Engineer: The starting design is a nanobody against pimeloyl-ACP methyl ester carboxylesterase from Actinomycetota. How does it sit?

Target, possibly one domain of the enzyme: MSTFLLLHGGGGVQTMSGFGDLLAERTQSRVMLPTHPGFGGTPRSAGVTTVADLAASYVEMLDELDLTDVTVIGNSFGGWLAAEIALRKSPRVTGVAIVDGIGIEVDGHPLTDVSGLSPAELRTYSFHDPAKLPVPPSAGGPSPDVQALLAYTGPTMSDPTLLERLGDIDVPVHVVWGESDRIADPEYGKAYAAAIPRSTYTLLPATGHLPQLETPELLLAAVLS

Starting nanobody: QVQLVESGGGLVQAGDSLRLACAASGIRLKYVDMGWFRQAPGKEREYIARINTVGTETYYADSVKGRYTISRDNAKNTAYLQMNSLKPEDTANYYCAAAISTTLGRREEDFDYWGQGTQVTVSS

Analyst: Every structure and effect here is a prediction, with no binding measurements behind it. Numbering is sequential along each chain, not an antibody scheme.

In CDR3, Ile100 rests against target Arg30, Met32, Leu65 and Leu67. Ser101 and Thr102 hydrogen-bond to the target's backbone around strand residue Val31, Thr103 and Leu104 lean on a neighbouring helix, and Asp112 forms a salt bridge with target Arg30. In CDR1, Arg28 pairs with Glu60 and Glu64 on another target helix, where binder Tyr31 covers Met61, Glu64 and Leu65. CDR2's Val54 meets target Thr35 and Thr42.

Engineer: What happens if the binder has tryptophan in place of Ile100 and valine in place of Ser101?

Analyst: Predicted binding is much weaker. No reliable bound arrangement emerges. Tryptophan may be too bulky for isoleucine's niche, and valine lacks serine's hydrogen-bonding hydroxyl, but either mutation could be responsible.

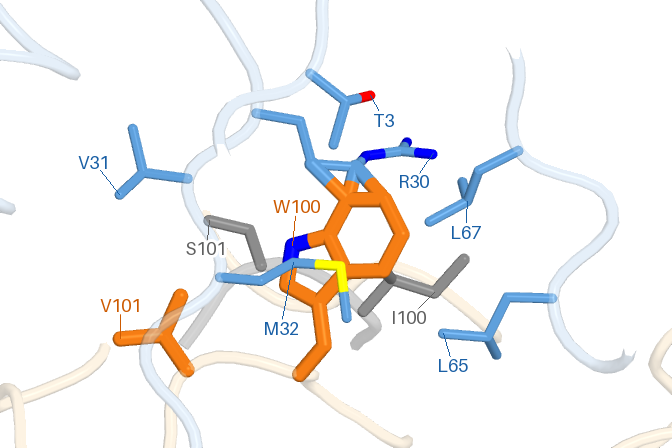
Tryptophan in place of Ile100 and valine in place of Ser101 near target Arg30, Val31 and Met32, with old side chains gray, new ones orange and target residues blue. The close-ups each come from a single predicted structure, whose polar contacts are dashed; the description keeps to bonds found in a majority of the models.

Engineer: And valine in place of Tyr31, with isoleucine in place of Thr102?

Analyst: This candidate is expected to be a much weaker binder, and its placement is uncertain. It may miss the ring against the target helix, the polar side chain near target Leu33, or both.

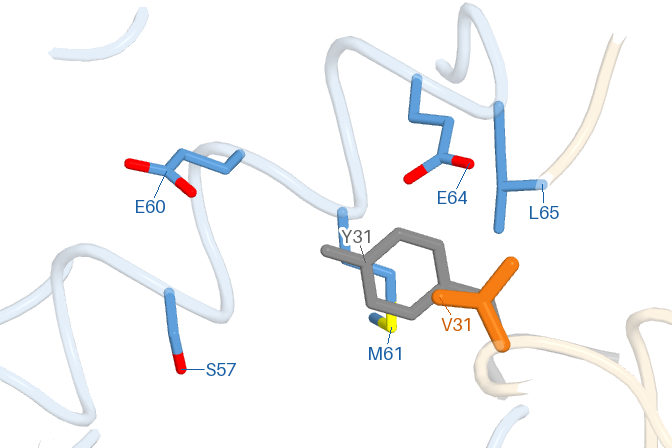
Valine in place of Tyr31, near target Met61, Glu64 and Leu65.

Engineer: What about leucine in place of both Tyr31 and Ser101?

Analyst: Binding is predicted to be far weaker, with no trustworthy complex to inspect. Leucine is hydrophobic, but supplies neither tyrosine's flat ring nor serine's hydroxyl, which may matter beside target Val31.

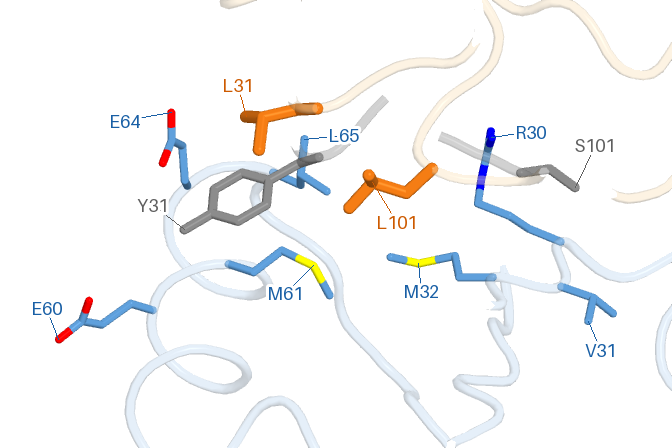
Leucine in place of Tyr31 and Ser101, near target Val31, Met61 and Leu65.

Engineer: Lysine in place of Ile27 and aspartate in place of Val32, in CDR1?

Analyst: A much weaker binder is expected. Both original residues graze target Leu65; Lys27 still does, while Asp32 has no lasting contact. Binder Arg28 loses packing and a backbone hydrogen bond with target Glu64, and Ile100 leaves target Leu67, despite gains elsewhere in CDR3. The new charges may unsettle CDR1.

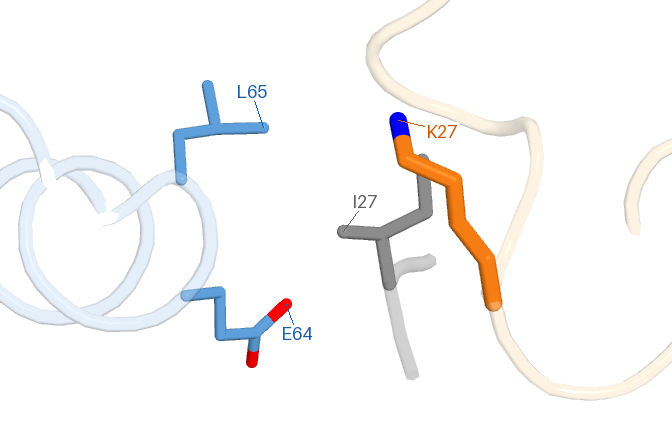
Lysine in place of Ile27, near target Glu64 and Leu65.

Engineer: How about serine in place of Tyr31 and glutamate in place of Leu104?

Analyst: Predicted binding is much weaker. Ser31 hydrogen-bonds to target Glu64 and keeps Leu65, but loses Met61. Glu104 gives up target Ala24 and only brushes Asp21, whose like charge may repel it.

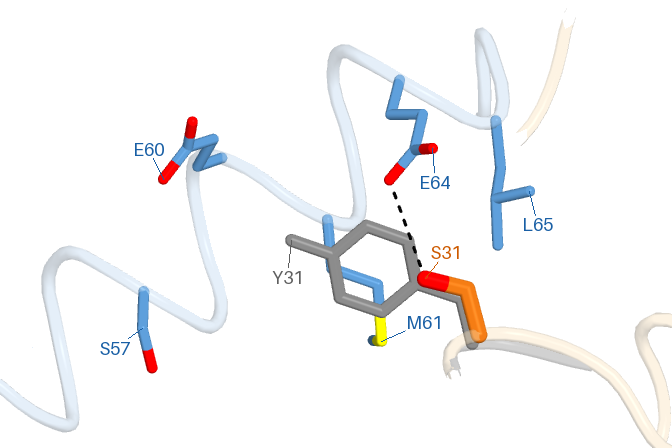
Serine in place of Tyr31, near target Met61, Glu64 and Leu65.

Engineer: Valine in place of Tyr31, now with serine in place of Leu104?

Analyst: That is expected to be a weaker binder. Valine reaches the same target residues as tyrosine, and Ser104 trades target Ala24 for hydrogen bonds to Asp21. Binder Arg28 loses its salt bridge to target Glu60, which may contribute.

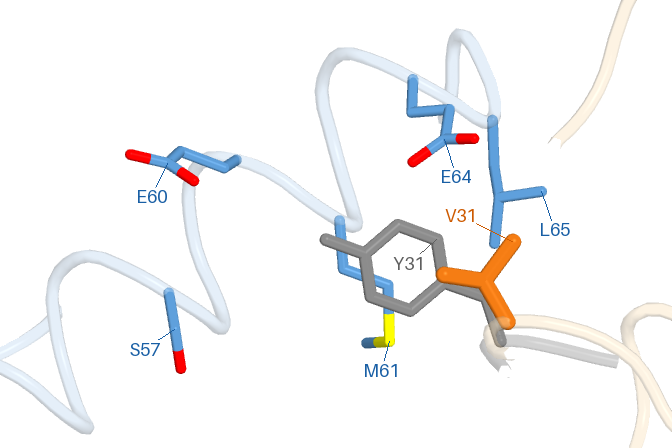
Valine in place of Tyr31, near target Glu60, Met61 and Glu64.

Engineer: Aspartate in place of Tyr31 and valine in place of Thr102?

Analyst: The prediction is far weaker binding, without a dependable binding geometry. Aspartate would bring negative charge near target Glu60 and Glu64, while valine removes a hydroxyl near the target's backbone. Both are plausible costs.

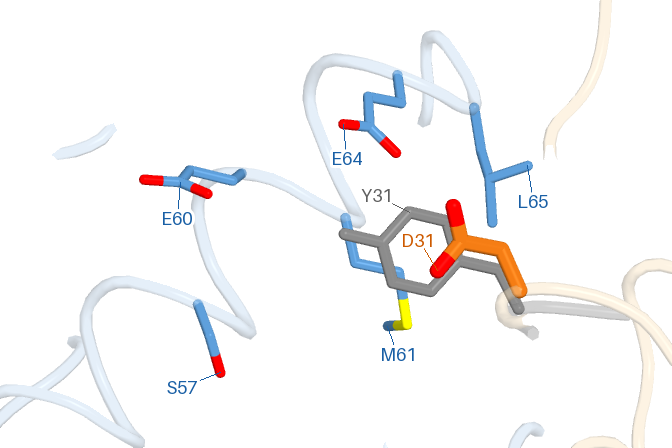
Aspartate in place of Tyr31, near target Glu60, Met61 and Glu64.

Engineer: Arginine in place of Tyr31 and tyrosine in place of Asp112?

Analyst: Predicted binding is much weaker, and the nanobody cannot be placed with confidence. Arginine might suit the acidic helix, but the ring there is gone, and Tyr112 cannot form a salt bridge with target Arg30. The starting design remains the parent sequence.

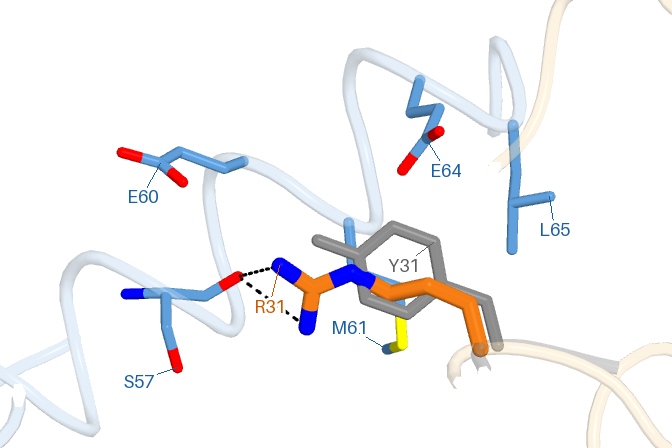
Arginine in place of Tyr31, near target Glu60, Met61 and Glu64.

Engineer: What about asparagine in place of Thr102 and phenylalanine in place of Thr103?

Analyst: Predicted binding is stronger, and this becomes the parent sequence. Asn102 preserves the hydrogen bonds to target Val31 and Leu33. Where Thr103 touches target Gly20 and Val31, Phe103 also reaches Ser17, Asp21 and Leu33. Glycine has no side chain, so the ring probably fills open space over the helix, although the two mutations are not separated.

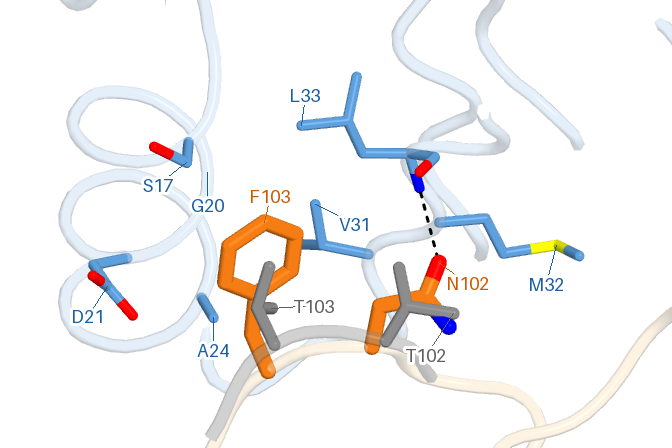
Asparagine in place of Thr102 and phenylalanine in place of Thr103, near target Ser17, Gly20, Val31 and Leu33.

Engineer: Lysine in place of both Arg106 and Glu109?

Analyst: Predicted binding is essentially unchanged, so the parent sequence stays. Neither CDR3 position holds a contact before or after, which may explain why even a charge reversal is tolerated.

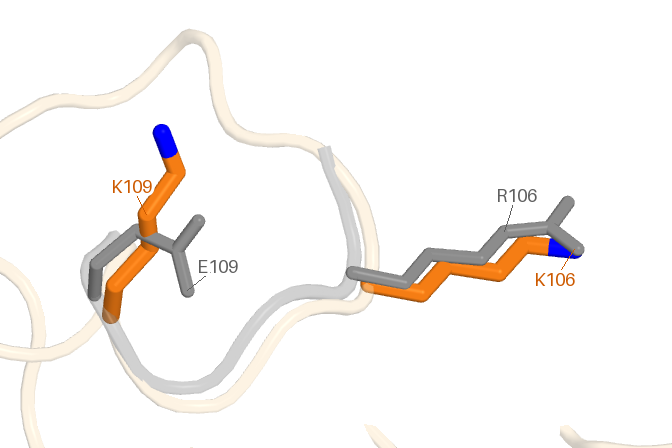
Lysine in place of Arg106 and Glu109, with no target residue close enough to draw.

Engineer: Arginine in place of Lys30 and leucine in place of Val32?

Analyst: This candidate is expected to bind about as well as the parent sequence, and is not kept. The arginine gains a hydrogen bond to target Ser45. Leu32 settles against target Leu65 as binder Tyr31 loses that contact, so gains and losses may cancel.

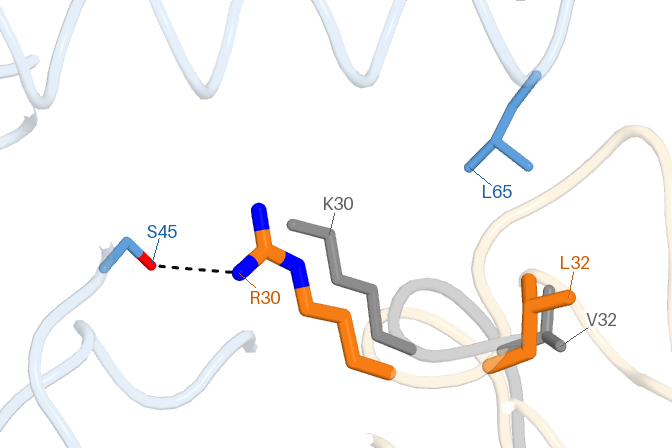
Arginine in place of Lys30 and leucine in place of Val32, near target Ser45 and Leu65.

Engineer: And asparagine in place of Arg28, with histidine in place of Tyr31?

Analyst: Weaker binding is predicted. His31 still lies against target Met61 and Leu65 and hydrogen-bonds to Glu64. Short, neutral Asn28 loses both salt bridges to the target's glutamates, the likelier cause, though it is not isolated.

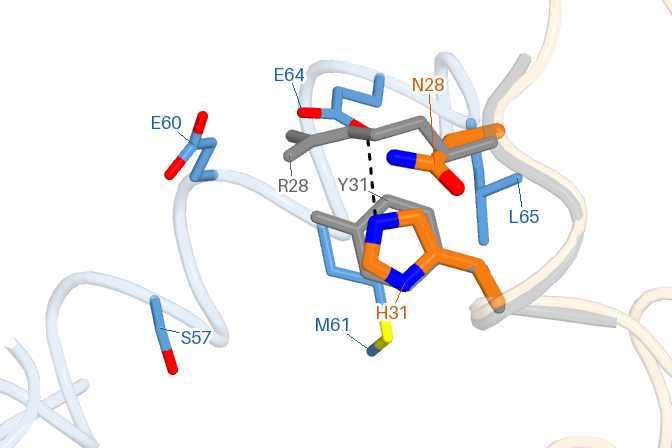
Asparagine in place of Arg28 and histidine in place of Tyr31, near target Glu60, Met61 and Glu64.

Engineer: Arginine in place of Lys30, this time with valine in place of Gly105?

Analyst: This is expected to be a stronger binder, and both mutations carry forward. Neither position steadily touches the target before or after, so direct contacts do not explain it. Elsewhere, binder Ile27, Asn102 and Leu104 gain packing against target Leu65, Met32 and Glu25 respectively, while Tyr31 leaves target Glu64 and Leu65. Valine may stiffen CDR3, but that is conjecture.

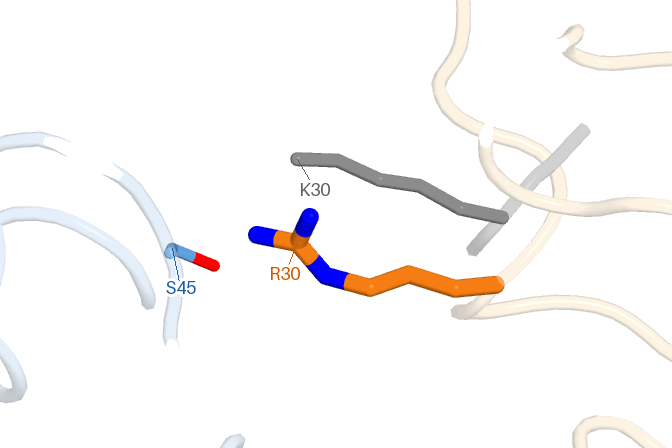
Arginine in place of Lys30, near target Ser45.

Engineer: What does threonine in place of both Asn102 and Phe103 do?

Analyst: It makes predicted binding much weaker. Thr102 keeps the hydrogen bonds but loses target Met32. Thr103 hydrogen-bonds to target Asp21 but no longer reaches Ser17 or Leu33, suggesting that a polar bond cannot replace the lost packing.

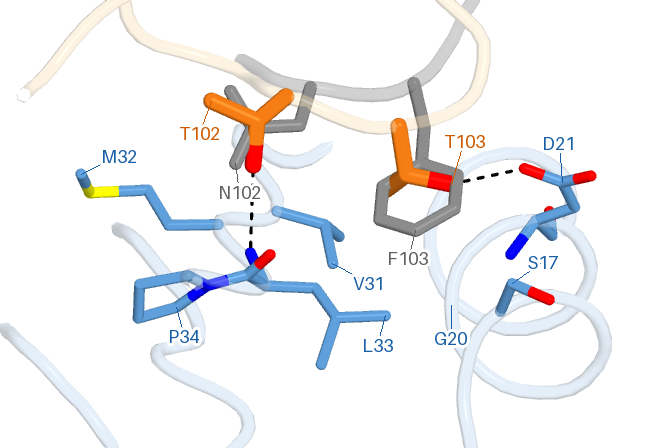
Threonine in place of Asn102 and Phe103, near target Ser17, Asp21, Met32 and Leu33.

Engineer: And serine in place of the binder's Arg30, with threonine in place of Phe103?

Analyst: A much weaker binder is expected. Binder position 30 has no stable contact either way, while Thr103 loses target Ser17 and Leu33, despite hydrogen-bonding to Val31. Binder Arg28 also loses its backbone hydrogen bond to target Glu64. With Asn102 retained, this points toward the ring's importance, although serine may share the blame.

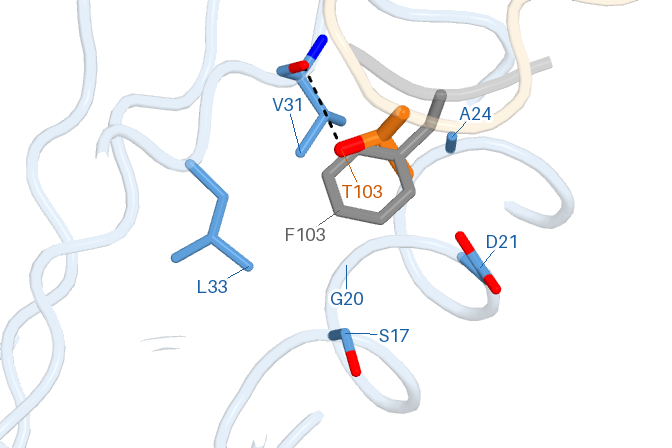
Threonine in place of Phe103, near target Ser17, Gly20, Val31 and Leu33.

Engineer: Which design comes out best?

Analyst: The one with arginine in place of Lys30, asparagine in place of Thr102, phenylalanine in place of Thr103 and valine in place of Gly105. Its predicted binding is much stronger than the starting design's, with a confidently modelled interface.

Final sequence: QVQLVESGGGLVQAGDSLRLACAASGIRLRYVDMGWFRQAPGKEREYIARINTVGTETYYADSVKGRYTISRDNAKNTAYLQMNSLKPEDTANYYCAAAISNFLVRREEDFDYWGQGTQVTVSS

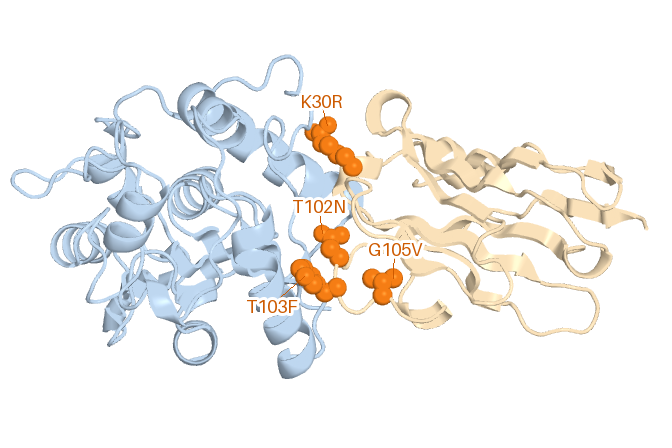
The whole final complex, with the target pale blue, the binder pale orange and side chains that differ from the start as orange spheres.

Engineer: So what does this target want from a binder?

Analyst: The predictions favor a CDR3 that hydrogen-bonds to the target's backbone at Val31 and Leu33, with small polar residues at binder positions 101 and 102. Around these they favor hydrophobic Ile100 and Leu104, and an aromatic ring at 103 over target Gly20. Complementary charges flank this core: binder Arg28 against target Glu60 and Glu64, and binder Asp112 against target Arg30.

They also favor keeping Tyr31 against target Met61, since every candidate replacing it is predicted to be weaker. They disfavor shrinking 103, putting hydrophobic residues at 101 or 102, and adding charge at 27, 32 or 104. Because the mutations all come in pairs, each single-position preference remains an inference.